Point mutations in a minibinder against Tol-pal system-associated acyl-CoA thioesterase

The target was the Tol-pal system-associated acyl-CoA thioesterase from Pseudomonadota.

Target sequence: MTEYRLPLRVYIEDTDAGGIVYYVNYLKYFERARTELIRALGIDKTAVMDDGSVFVVTSASIDYEAPARLDDQLEAIATVVRSGAAMIEFDQAVMRADEVLARGTVKVALTNGATGRPKRMPKTLRERLTGQR

Starting binder sequence: SKEANEAWKKFLVKLQKEPGVTKVEYIPMTPEQKAKSKNPDIVSFVRAVLDKKDIKRLYEIGEERKKQ

A model of the two together, with the target as the first chain:
Amino acid sequence: MTEYRLPLRVYIEDTDAGGIVYYVNYLKYFERARTELIRALGIDKTAVMDDGSVFVVTSASIDYEAPARLDDQLEAIATVVRSGAAMIEFDQAVMRADEVLARGTVKVALTNGATGRPKRMPKTLRERLTGQR
Amino acid sequence: SKEANEAWKKFLVKLQKEPGVTKVEYIPMTPEQKAKSKNPDIVSFVRAVLDKKDIKRLYEIGEERKKQ
């Protein structure tokens, strides 16, 4: 199964007045992990690809299970569980050592950055997402 | 710790009340989940189910908070 584990540290900008990570920042941690997974599959420019394509999140489900705190050492994890011609479904988690702090599912679609319309992924990327290399 | 648990409870309540985020559920842990939990004082979680609009709204709220 194609997976990426991104080490990260919680900085003060990530936290609220209670000293814990604000809930949108878990989504940002997920996004960084997905970005690095796709980079590891050979896409060097993942935010906006060379042909102007972008990956956009179309839906997400996230369970907020325990707090991450300032200075915590975490791992953000992205695992490909399903892919289609223009979409990827990830299982994702944020871990502190062996404790799950957040987990969920994120669906992304490859789109034309100018029009927003769905776009078919290159065949080589689709094959690498399934581990068919 | 009790302090982290109180902050977490406030976090969960605040998330449930965020304007423009419409599919948020408070979910008590099952007995199996509680048995596997590393923090016995945390007995629930919040599930957010987000479409594209919800995700955009959450990012906007996050940016506004940085300005405060």

Nothing here was measured; every structure and every effect on binding is a computed prediction.

Mutant 1. Bearing Ala48→Leu in its second strand, the binder was predicted to hold the target with about the same strength. Ala48 formed a backbone hydrogen bond with target Ile62. Leucine kept it and added side-chain contacts with target Tyr23, Ile62 and Tyr64, while binder Tyr59 lost touch with target Val24. The gain and loss may have offset each other. The starting design remained the parent sequence, the best so far and the basis for the next mutation.

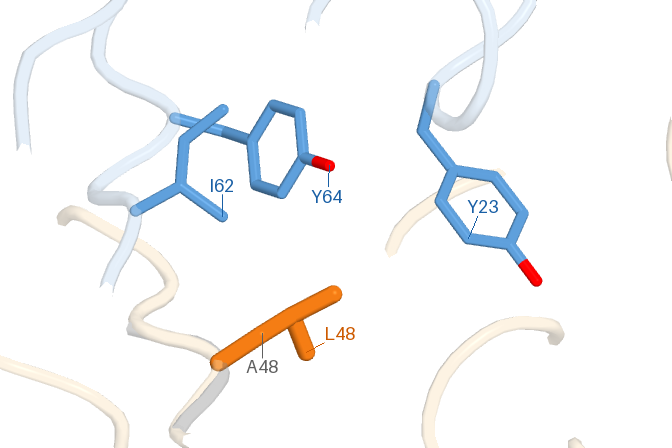
Ala48→Leu beside target Tyr23, Ile62 and Tyr64, with the old side chain gray, the new one orange and target residues blue. These views use one predicted model apiece and draw its polar contacts as dashes; some don't hold up in repeat predictions, and the text doesn't count them.

Mutant 2. With Arg47→Asn, also in the second strand, predicted binding fell sharply. Arg47 had lain against target Asp63 and formed a salt bridge with it. The mutant could not be placed reliably on the target, so its contacts were unknown. Asparagine is short and neutral, and probably could not replace the charge pair. Arg47 was retained.

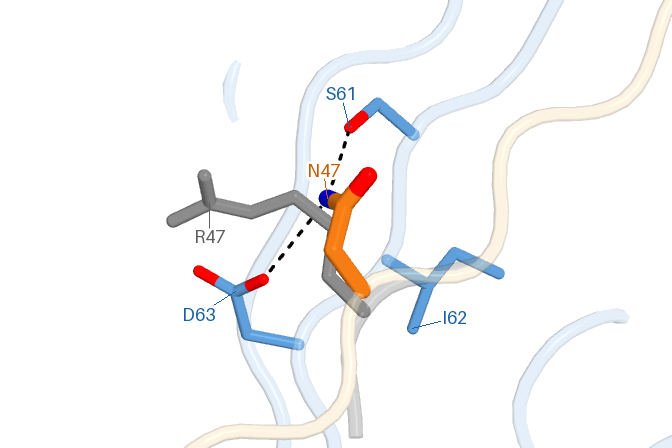
Arg47→Asn with target Ser61, Ile62 and Asp63.

Mutant 3. When Met29→Phe was made in a binder loop, modelled recognition of the target improved. Methionine had only grazed target Glu65, whereas phenylalanine rested against it. A broad, rigid ring may cover the carbon portion of a glutamate side chain better than flexible methionine does. Phe29 entered the parent sequence.

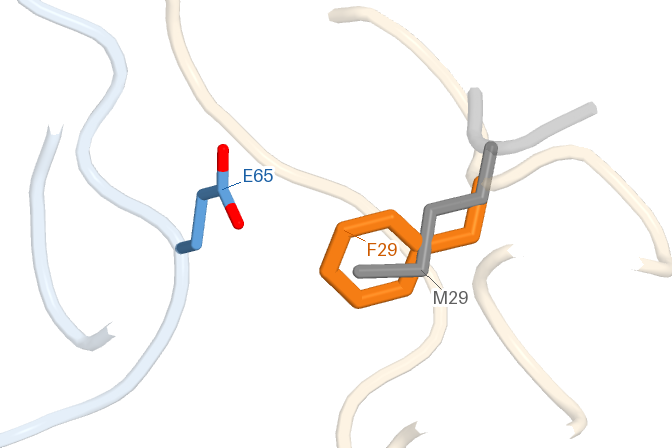
Met29→Phe with target Glu65.

Mutant 4. Carrying Arg47→Tyr, the binder was predicted to bind far less strongly than the parent sequence. No dependable model of the complex emerged. Tyrosine is large but has no positive charge to offer target Asp63, which suggested that bulk could not stand in for arginine's salt bridge. The mutation was dropped.

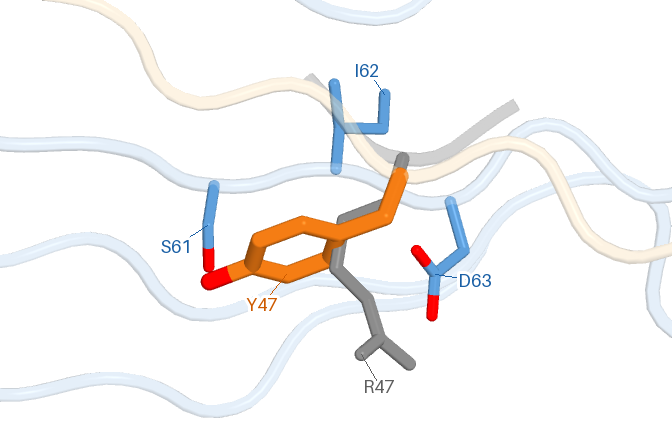
Arg47→Tyr with target Ser61, Ile62 and Asp63.

Mutant 5. What happened to computed binding with Arg47→Glu was that it dropped steeply. The binder's position on the target became uncertain. In the parent arrangement, glutamate would put a negative charge next to target Asp63, plausibly turning attraction into repulsion. The parent sequence was kept.

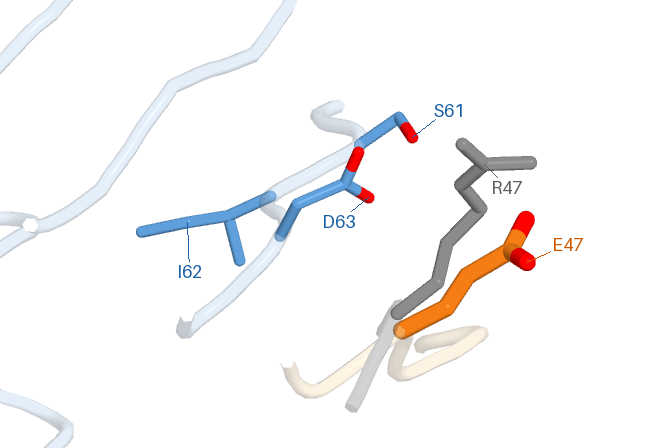
Arg47→Glu, laid onto the earlier design's pose, with target Ser61, Ile62 and Asp63.

Mutant 6. Once Leu50→Asn was introduced into the second strand, predicted recognition deteriorated severely. Leu50 had leaned on target Leu27 while its backbone hydrogen-bonded to that of target Ala60. The mutant gave no trustworthy bound structure, but a polar amide would be a poor partner for the hydrophobic Leu27, a likely reason for the loss. Leu50 stayed.

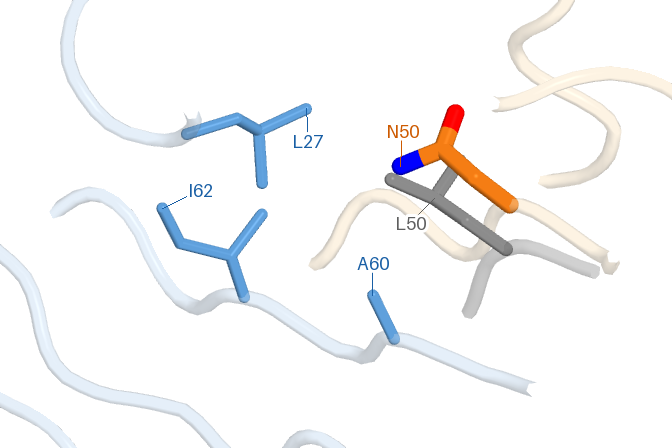
Leu50→Asn with target Leu27, Ala60 and Ile62.

Mutant 7. Bearing Gln16→Met in its first helix, the binder was predicted to bind more strongly. Neither residue touched the target consistently, so direct contacts did not explain the gain. Elsewhere, binder Tyr59 acquired a hydrogen bond to target Glu31, and binder Lys52 exchanged its backbone hydrogen bond with target Thr58 for a packing contact. Methionine may have acted indirectly, by changing how the binder settled. Met16 joined Phe29 in the parent sequence.

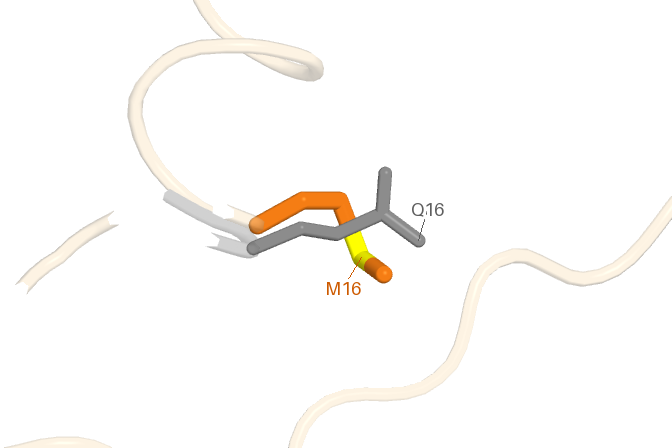
Gln16→Met, with no target residue near enough to be drawn.

Mutant 8. With Leu50→Met, predicted binding went down. Methionine preserved the contact with target Leu27 and the backbone bond to target Ala60, and also reached target Ile62. However, binder Phe11 parted from target Tyr26, and binder Tyr59 lost its hydrogen bond to target Glu31. Hydrophobicity alone seemed insufficient here, and leucine's branched shape may have seated the binder better. The mutation was not kept.

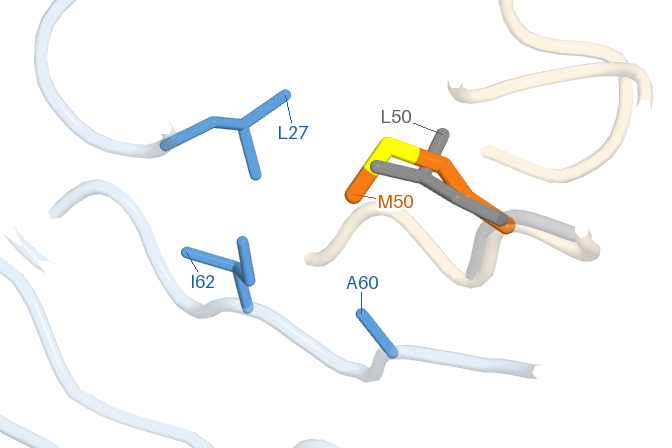
Leu50→Met with target Leu27, Ala60 and Ile62.

Mutant 9. When Ala4→Phe was made in the first helix, modelled recognition continued essentially unaltered. Alanine had touched target Arg69, and the ring extended this to target Ile20 and Pro67. The wider contact brought no clear benefit, perhaps because this end of the helix contributed little to the interface. Ala4 was retained.

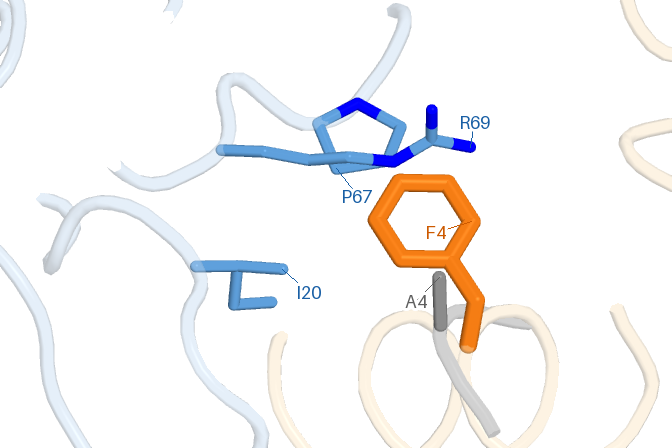
Ala4→Phe with target Ile20, Pro67 and Arg69.

Mutant 10. Carrying Arg47→His, the binder was predicted to bind less strongly. A hydrogen bond to target Asp63 replaced the salt bridge. Binder Lys14 gained contact with target Tyr23, while binder Phe29 came away from target Glu65. Histidine is shorter than arginine and mostly uncharged at neutral pH, so its hydrogen bond was probably only a partial substitute. The parent sequence stood.

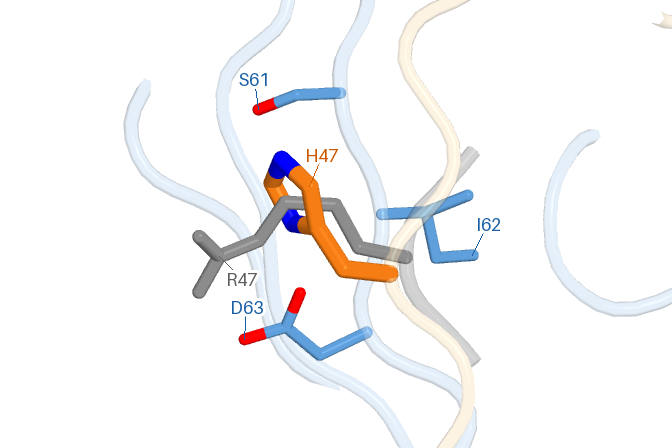
Arg47→His with target Ser61, Ile62 and Asp63.

Mutant 11. With Ile55→Leu, in the third helix, computed binding stayed about where it was. Both isomers lay against target Val57. Leucine also touched target Ser59, but the hydrogen bond from binder Tyr59 to target Glu31 disappeared. The site appeared to accept either branching pattern in a hydrophobic side chain of this size. Ile55 was kept.

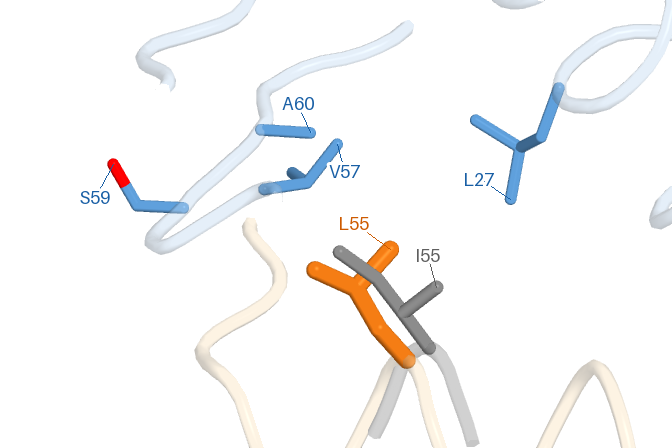
Ile55→Leu with target Leu27, Val57, Ser59 and Ala60.

Mutant 12. Once Leu15→Pro was placed in the first helix, predicted recognition deteriorated. Leucine had contacted target Tyr23 and Tyr64, whereas proline reached only Tyr23. Binder Phe11 lost target Tyr22 and Tyr26, and binder Phe29 lost target Glu65. A restored backbone bond from binder Lys52 to target Thr58 and a new contact from binder Ile55 to target Ser59 did not compensate. Proline lacks the amide hydrogen used in helical bonding, so it may have distorted the helix as well as covering less aromatic surface. It was rejected.

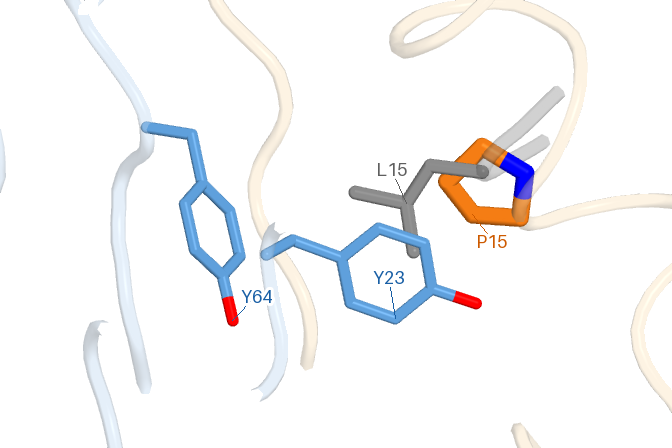
Leu15→Pro with target Tyr23 and Tyr64.

Mutant 13. Bearing Arg47→Tyr, this time in a parent sequence containing Met16, the binder was again predicted to bind far less strongly. As before, no reliable bound arrangement was found. The benefit of Met16 apparently could not make up for removing the salt bridge to target Asp63, and Arg47 remained.

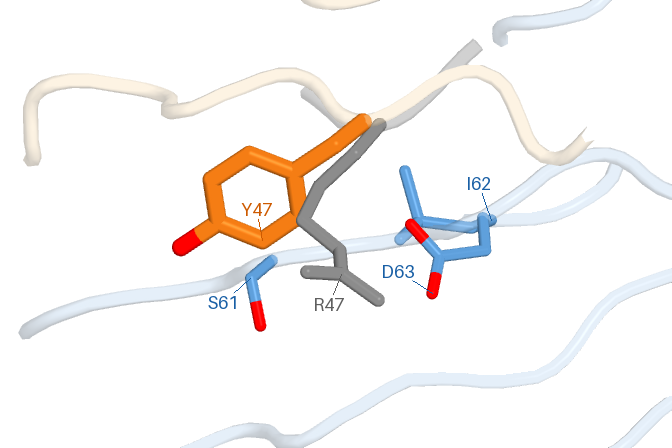
Arg47→Tyr beside target Ser61, Ile62 and Asp63.

Mutant 14. What happened to predicted binding with Pro19→Glu, in the first helix, was that it rose greatly. Proline had made no lasting contact with the target. Glutamate hydrogen-bonded to target Tyr22 and Tyr23 and lay against Tyr22. Along the same helix, binder Lys9 met target Glu65 and hydrogen-bonded to its backbone, and binder Leu12 reached target Tyr23. Binder Ala4 left target Arg69, and binder Ala7 left target Gly18 and Ile20. A carboxylate is a good acceptor for tyrosine hydroxyls, and removing proline may also have let the helix reseat itself; this mutant could not separate the two effects. Glu19 was carried forward.

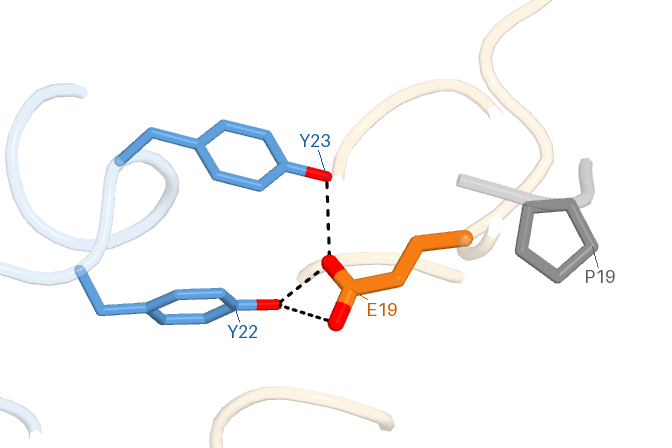
Pro19→Glu with target Tyr22 and Tyr23.

Mutant 15. When Leu50→Asn was repeated, now with Met16 and Glu19 present, modelled recognition deteriorated. This time the complex could be modelled, and it showed the backbone bond to target Ala60 intact but the contact with target Leu27 gone. Binder Leu58 picked up Leu27, and binder Val21 met target Tyr23, while binder Phe29, Lys38 and Tyr59 lost their packing with target Glu65, Asp98 and Val24, respectively. The improved parent sequence may have cushioned the loss of hydrophobic contact. Leu50 was retained.

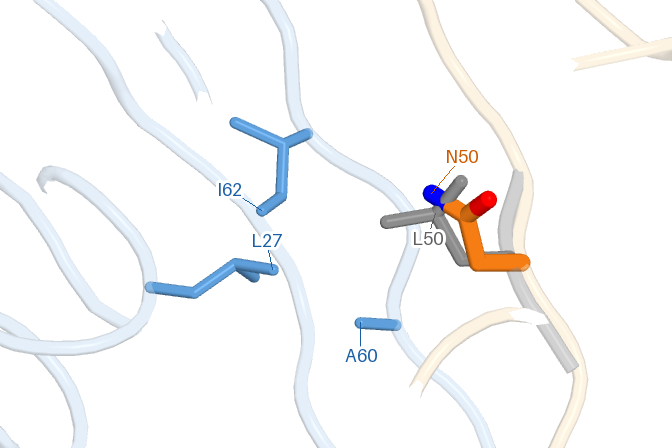
Leu50→Asn beside target Leu27, Ala60 and Ile62.

Mutant 16. Carrying Val46→Tyr in its second strand, the binder was predicted to bind less strongly. Either residue made only a backbone hydrogen bond with target Tyr64. Binder Trp8 gained contact with target Glu65, and binder Tyr59 lost target Val24. These shifts did not clearly explain the result, although compact, β-branched valine may have supported the binder's fold better. The mutation was discarded.

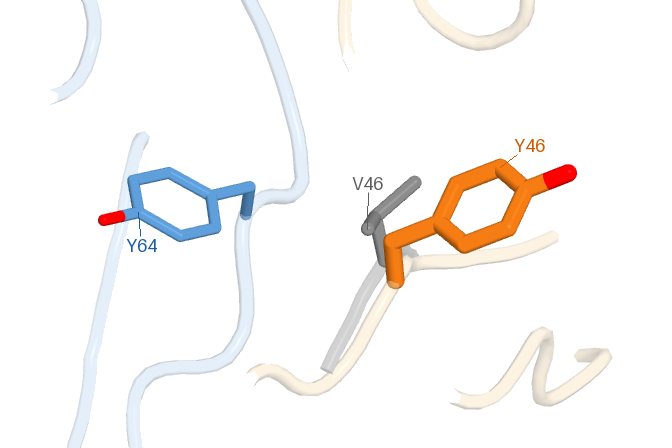
Val46→Tyr with target Tyr64.

The best design overall was mutant 14, which combined Gln16→Met, Pro19→Glu and Met29→Phe. It was predicted to bind far better than the starting design, and its interface was modelled with confidence.

Final binder sequence: SKEANEAWKKFLVKLMKEEGVTKVEYIPFTPEQKAKSKNPDIVSFVRAVLDKKDIKRLYEIGEERKKQ

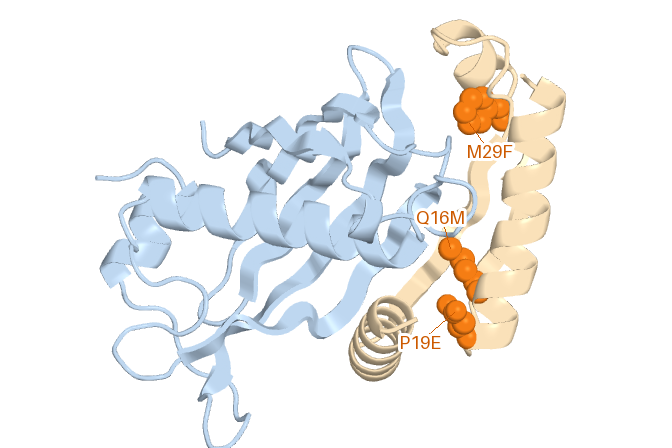
The whole final complex, with the target pale blue, the binder pale orange and side chains that differ from the start as orange spheres.

The predictions favored a binder that paired a strand with the target's, through backbone hydrogen bonds from binder Val46, Ala48 and Leu50 to target Tyr64, Ile62 and Ala60, extended by binder Lys52 to target Thr58. Along that strand, they favored long, positive arginine at position 47 facing target Asp63, hydrophobic leucine at 50 against target Leu27, and compact valine at 46.

In the first helix, they favored a hydrogen-bond acceptor, Glu19, for target Tyr22 and Tyr23, together with a hydrophobic face covering those residues and target Tyr64. That face comprised binder Trp8, Leu12, Leu15 and Met16, the last of which touched target Tyr23 and Tyr64 in the final model. An aromatic ring at loop position 29 suited target Glu65. In the third helix, either isoleucine or leucine served at 55 against target Val57. Binder Tyr59 hydrogen-bonded to target Glu31 and binder Glu63 formed a salt bridge with target Lys28, though neither position was mutated.

The predictions disfavored neutral or acidic replacements for binder Arg47, asparagine or methionine at 50, proline at 15 and tyrosine at 46. Larger hydrophobic side chains at 4 and 48 added contacts without a clear gain in predicted binding.